Student: The target is a DUF4065 domain-containing protein from Staphylococcus: MDIARYILLLKPASPLKLQKLLYICYERFYKKTGTFMFGEKFLAYDYGPVVEDVYNQYRGKREILSINDAKTVYSISDEAVSPITYRLSKVENGEEIKEVVKSTVSEYSDVSAWDMVDITHKEDTAWTHARNEGRNTEITEDIILKAKPTE

The starting nanobody is: QVQLQESGGGLVQAGGSLRLSCAASGTTFRIPIMGWYRQAPGKERELVASITRRGTTFYADSVKGRFTISRDNAKNTVYLQMNSLKPEDTAVYYCAVAAAPPGYDDYPTTYWGQGTQVTVSS

Co-folded model of the target and the binder:
């Protein structure tokens, strides 16, 4: 997923922290714009919101993510730009997406992955609402709208 | 690795109380989350309550106001105080902890207890 790679390009993160950053970016962008940052769905896993495709991609690279396992940056023409940053510039709302991601990564830069899990477990968050509907339940747009912001 | 020892289950009449405890032991590890799950016959295992190392709690709606989770970080022990018990609370209760070895704090594994039977009669 390009958003996960963009986060890792900005700052290395463990798989656990990556998932929490992804969720907060997704929730903030939806509350701000009424549209989804990406098409993948979040499930309310035991340790907070998770995108399964990202979980499966990075689960076997736990040690590598502590060393920055962000995939590949290319030079494009005369300018040194990452392919990820370039592709995001071409999607609808791409500049707003990049701004929400940059600000979120900056805000939680010194917050541990476990403190971010704690944040997602707070009363009336989207995770909490979804967990009361079942184990690994999808965090839907209706849940996000009625829930207290994850912060 | 991490070893979990559960205690406190048993048979109790409706309206009664039980206190479950679960002690985690190991060499040097952090336990950011501890919790209790339960599984009734023919049902899937469900999260009952969890507590983070900082004290943030979660309760399933079915137990809110009746159950209280707490932890003693010095003893790596989690407790579940179960009050106003109902026959619907009858299940095997499992202690669960997220724990990580030193140097791998962001890569936890969930460890499970063997389960303790709680039976609530009418």

Tutor: All the structures and outcomes here come from a prediction model, and real binding may differ.

Student: Numbering sequentially along each chain, what does the binder swap S50R in CDR2 do? S50 has no lasting contact with the target.

Tutor: Predicted binding is sharply reduced, and the model cannot place the binder with confidence. A long, charged arginine probably needs more room than this small serine leaves.

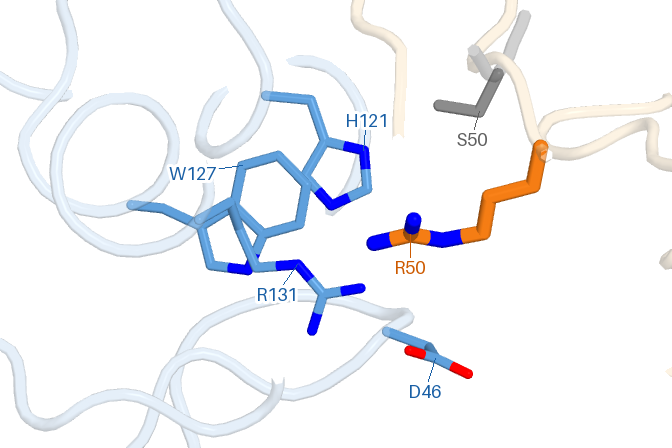
S50R near target D46, H121, W127 and R131, with the old side chain gray, the new one orange and target residues blue. Dashes in these pictures mark polar contacts in a single prediction; the text goes by what most predictions agree on, which may be fewer bonds.

Student: What about I33S with T56S? In CDR1, I33 rests against target Y47 and W114. In CDR2, T56 hydrogen-bonds to target D118 and lies against it and H121.

Tutor: This candidate scores far below the parent sequence, with no reliable binding position. Both swaps remove nonpolar surface, which may weaken packing against the target's rings, but their effects cannot be separated.

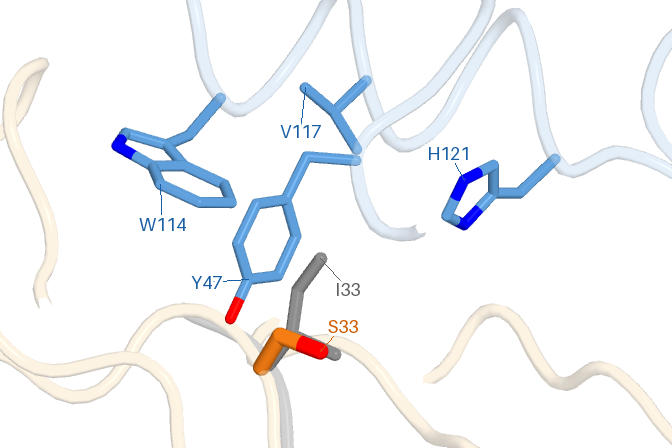
I33S with target Y47, W114, V117 and H121.

Student: Suppose T56R comes with A98Y, in CDR3, where the alanine touches target Y47?

Tutor: Predicted affinity is much lower, and no convincing complex forms. Arginine could in principle pair with target D118, but both swaps put large side chains where small ones fit, so crowding is plausible.

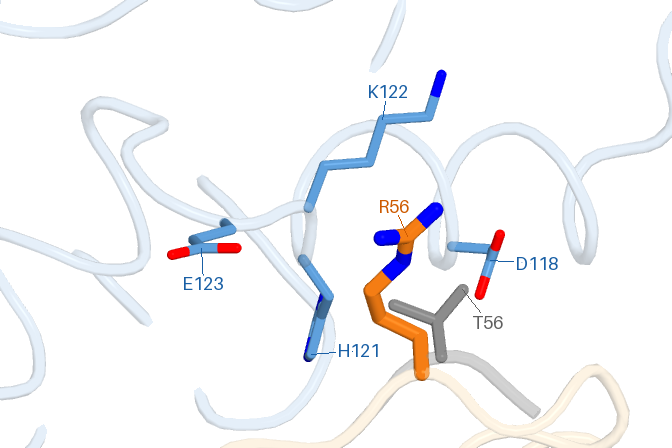
T56R with target D118, H121, K122 and E123.

Student: How do Y104G and D105S fare in CDR3? Y104 has no steady partner, while D105 makes a backbone hydrogen bond with target W114.

Tutor: Predicted binding is improved, and this becomes the parent sequence. Neither new residue holds a steady contact, though binder T56 now reaches target K122. The contacts hardly explain the gain. Glycine's flexibility or one less negative charge might help the loop settle.

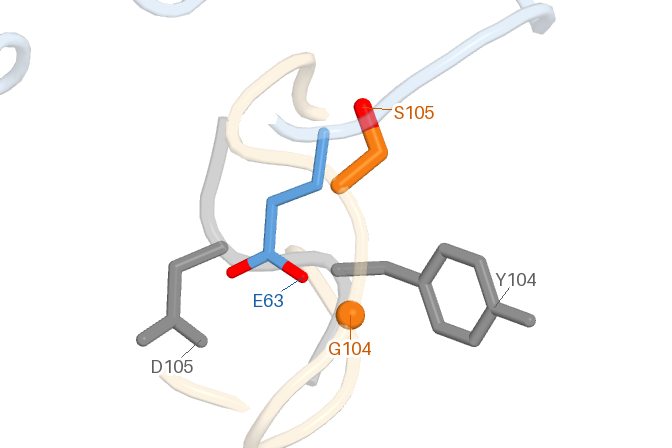
D105S and Y104G near target E63, with the old binder laid onto the new pose.

Student: On that parent sequence, what of P32E with T56N? P32, in CDR1, leans on target W114, and T56 bonds to target D118 while touching H121 and K122.

Tutor: The pair scores below the parent sequence. E32 still meets W114, and N56 keeps D118 and K122 but loses H121. Binder Y107 gains a hydrogen bond to the backbone of target P15, while binder R54 stops packing against target D115. Looser CDR2 packing may be the cost, though this pair alone cannot assign it to either swap.

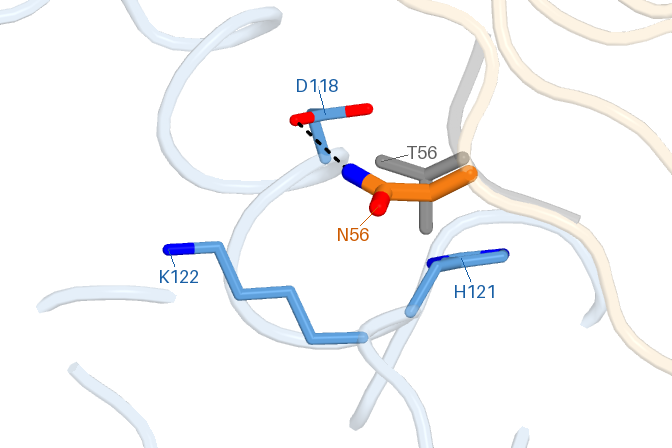
T56N with target D118, H121 and K122.

Student: And F58D with P102A? F58, in CDR2, nestles among target W127, T128, R131 and N132. P102, in CDR3, makes no regular contact.

Tutor: There is a large drop in predicted affinity, and the binder's placement becomes uncertain. Aspartate might seem a partner for R131, but it cannot cover that patch as a phenyl ring does. Losing the proline could also alter the loop.

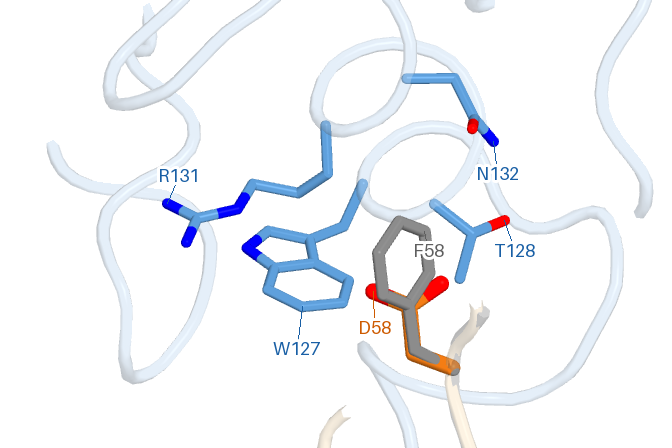
F58D with target W127, T128, R131 and N132, the variant laid onto the earlier design's pose.

Student: What does Y107E do alone? This CDR3 tyrosine lies against target P15, L16, Y47 and Y55.

Tutor: Predicted binding is reduced. E107 only grazes P15 and loses the other three. That largely hydrophobic patch likely suits a broad ring better than a carboxylate, which prefers water.

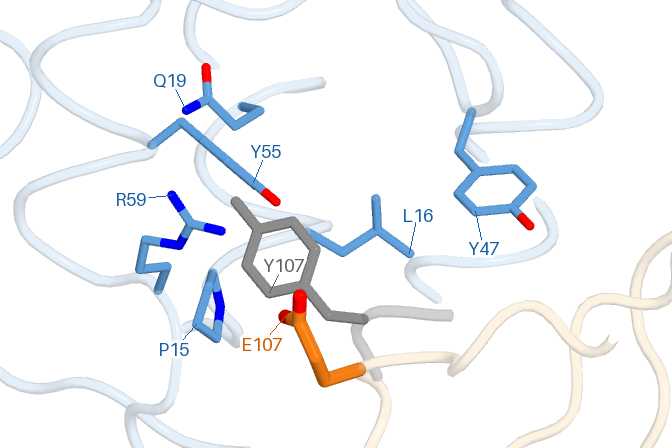
Y107E with target P15, L16, Q19, Y47, Y55 and R59.

Student: And T56N by itself, replacing the threonine that bonds to target D118 and touches H121 and K122?

Tutor: It scores far below the parent sequence. N56 keeps all those contacts, so they do not explain the loss. Threonine's compact, branched shape may matter, which would fit the serine and arginine candidates too. Notably, T56N fares less badly when P32E accompanies it.

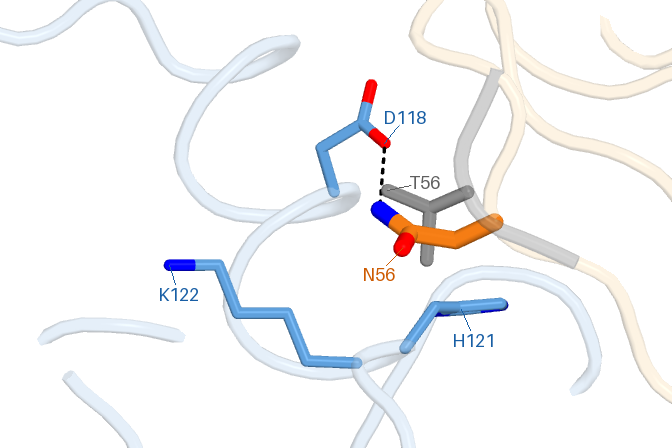
T56N beside target D118, H121 and K122.

Student: What if that same threonine swap is joined by P101S, at a CDR3 proline with no steady target partner?

Tutor: Predicted affinity is again much lower. N56 holds D118 and K122 but not H121, and S101 finds no partner. Packing also disappears between binder R54 and target D115, and between binder D106 and target L16. T56N could account for the drop by itself, so we learn little about P101S.

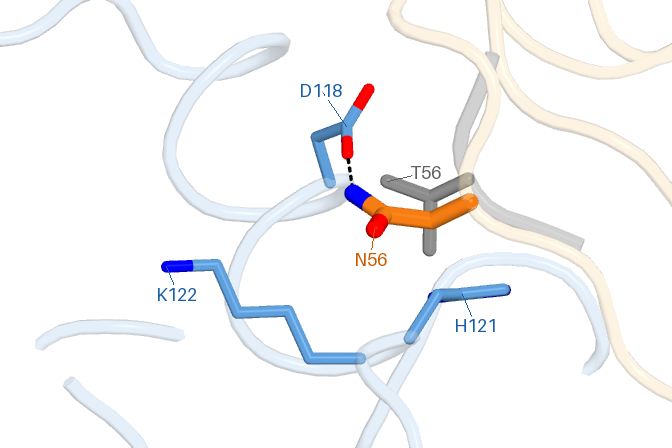
T56N and the target residues D118, H121 and K122.

Student: How about P32Y with F58N? The proline touches target W114, and the phenylalanine covers target W127, T128, R131 and N132.

Tutor: Predicted binding is greatly reduced, leaving no trustworthy arrangement of the two proteins. Asparagine is uncharged but still small and polar, so the missing ring is a likely cause. Tyrosine at 32 may also be too bulky.

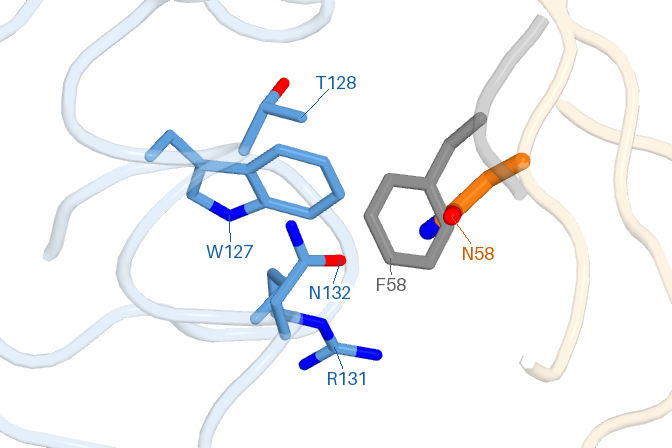
F58N with target W127, T128, R131 and N132.

Student: Then R30Q with F58I? R30, in CDR1, lies against target W114, and F58 occupies the same patch by target W127.

Tutor: This one scores far below the parent sequence and has no dependable pose. Isoleucine is hydrophobic but lacks a flat aromatic face. All three replacements of F58 point toward a need for the ring, although each comes with a second swap, here one that removes an arginine from beside a tryptophan.

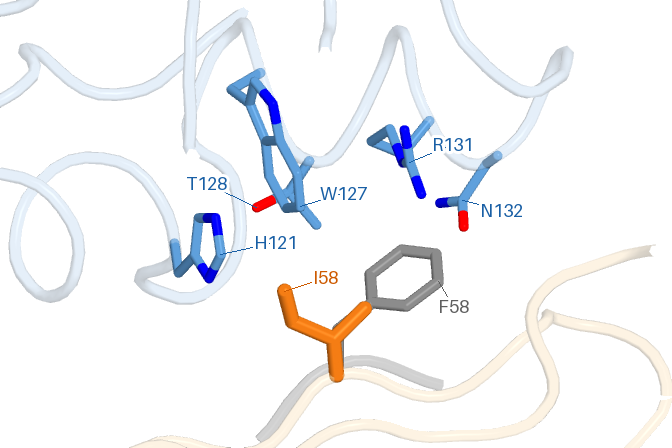
F58I with target H121, W127, T128, R131 and N132.

Student: What happens with T52L and Y107V? T52, in CDR2, touches and hydrogen-bonds to target D118. Y107 covers target P15, L16, Y47 and Y55.

Tutor: Predicted affinity is lower, and the binder shifts. L52 meets target H121 and W127, while V107 meets G60 instead of the tyrosine's patch. Binder R54 loses its packing and salt bridge with target D115, which pairs with binder R30 instead. Binder I33 trades target Y47 for D46, and binder P32 reaches target V117. These new contacts apparently cannot make up for a lost hydroxyl and a lost ring.

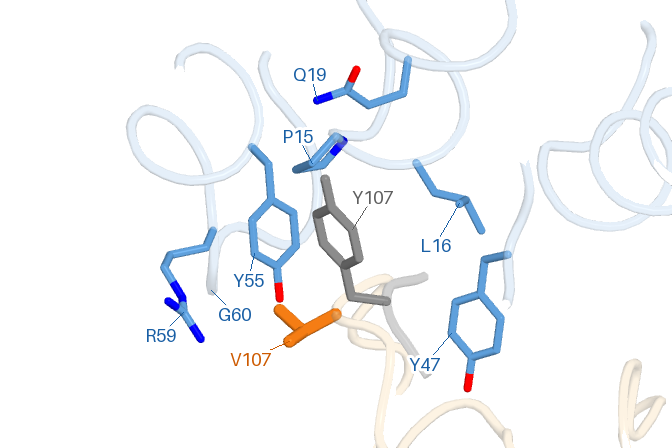
Y107V with target P15, L16, Q19, Y47, Y55, R59 and G60.

Student: And R54G with Y107D? R54, in CDR2, lies against target D115 and D118 and forms a salt bridge with D115. Y107 is on its patch around target P15.

Tutor: Predicted binding is heavily reduced, and the model settles on no clear complex. Glycine gives up the charge pairing, while aspartate probably suits the hydrophobic patch no better than glutamate does. Either could contribute.

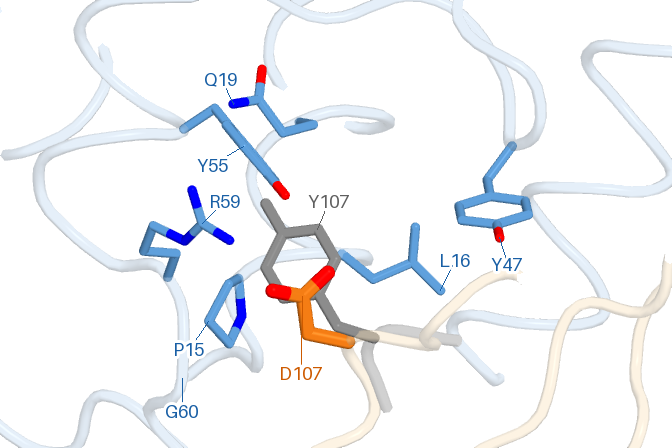
Y107D with target P15, L16, Q19, Y47, Y55, R59 and G60.

Student: What about Y59W with G103E? Y59, in CDR2, only brushes target N132, and G103, in CDR3, has no steady contact.

Tutor: The candidate scores far below the parent sequence. W59 still brushes N132, E103 finds no partner, and binder Y107 even adds hydrogen bonds to target Q19 and the P15 backbone. The contacts leave this unexplained, though the loop may need glycine's freedom at 103.

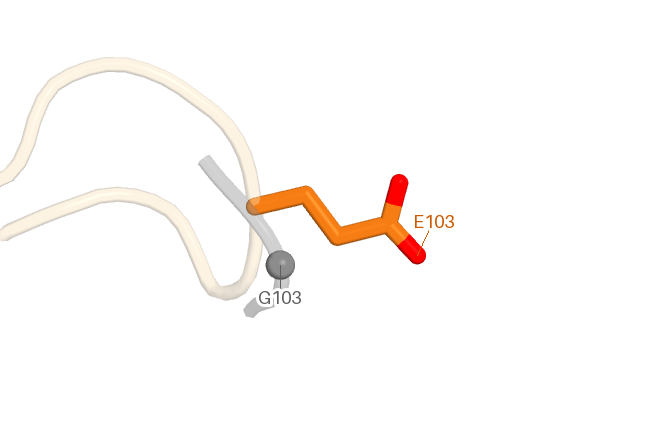
G103E, with no target residue close enough to be drawn.

Student: And G104L, at the neighboring glycine, which also has no lasting target contact?

Tutor: Predicted affinity is far lower, with no well-defined placement. This single swap shows that a position can matter without touching the target. Glycine may permit a bend that leucine resists. Size alone is an incomplete explanation, since the starting design forms a complex with tyrosine here.

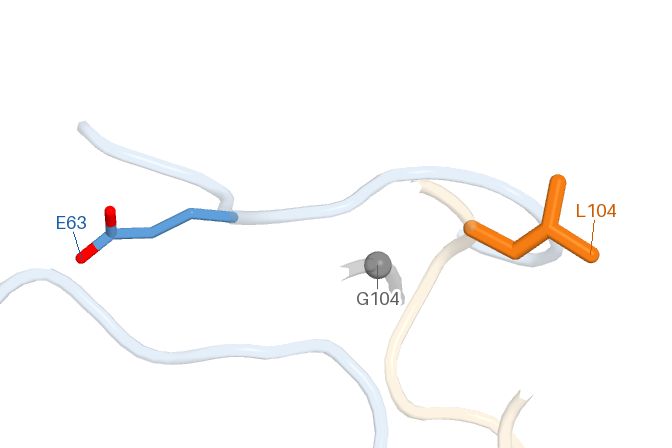
G104L near target E63.

Student: What does P32E do on its own, where the proline rests against target W114?

Tutor: Predicted binding is improved, making this the parent sequence. E32 keeps the W114 contact, and binder I33 regains its own. Binder S105 forms a backbone-to-backbone hydrogen bond with target K61, and binder D106 bonds to the backbone of target L16, while binder T56 lets go of target K122. Glutamate makes no salt bridge, so it may instead let CDR1 and the nearby CDR3 sit better. Its earlier pairing with T56N evidently masks the benefit.

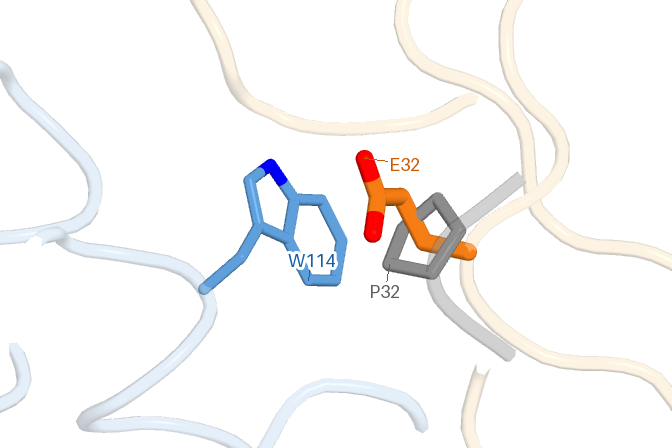
P32E with target W114.

Student: Which design comes out best overall?

Tutor: The one carrying P32E, Y104G and D105S, which scores far above the start and has a confidently predicted interface: QVQLQESGGGLVQAGGSLRLSCAASGTTFRIEIMGWYRQAPGKERELVASITRRGTTFYADSVKGRFTISRDNAKNTVYLQMNSLKPEDTAVYYCAVAAAPPGGSDYPTTYWGQGTQVTVSS

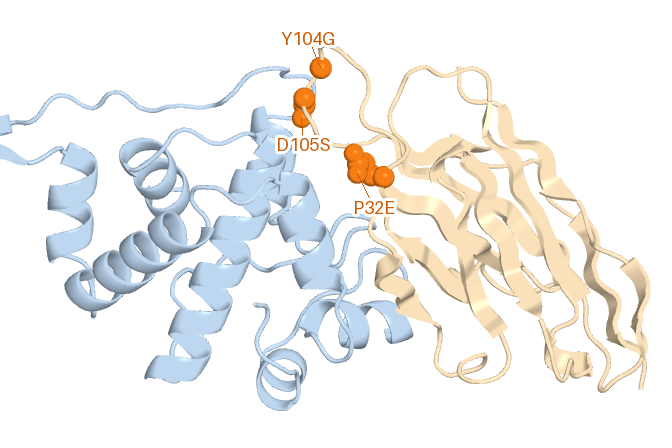
The whole final complex, with the target pale blue, the binder pale orange and side chains that differ from the start as orange spheres.

Student: So what does this target want from a binder?

Tutor: The predictions favor two aromatic anchors: binder Y107 against target P15, L16, Q19, Y47, Y55 and R59, and binder F58 against target W127, T128, R131 and N132. Target Y47 and W114 take nonpolar packing from binder I33 and P108, with E32 also against W114. The target's acidic residues take donors and a positive charge: binder T52 and T56 bond to D118, R54 pairs with D115, and Y37 and T110 bond to D46. In CDR3, the predictions favor G104 together with S105, and D106 bonding to target S14 and L16.

They disfavor small or charged replacements for the two rings, arginine at binder position 50, leucine at 104, and asparagine at 56 even though it keeps the hydrogen bond. The evidence is firmest at 32, 50, 56, 104 and 107, where single swaps isolate the effect. Elsewhere it rests on paired swaps or modelled contacts alone.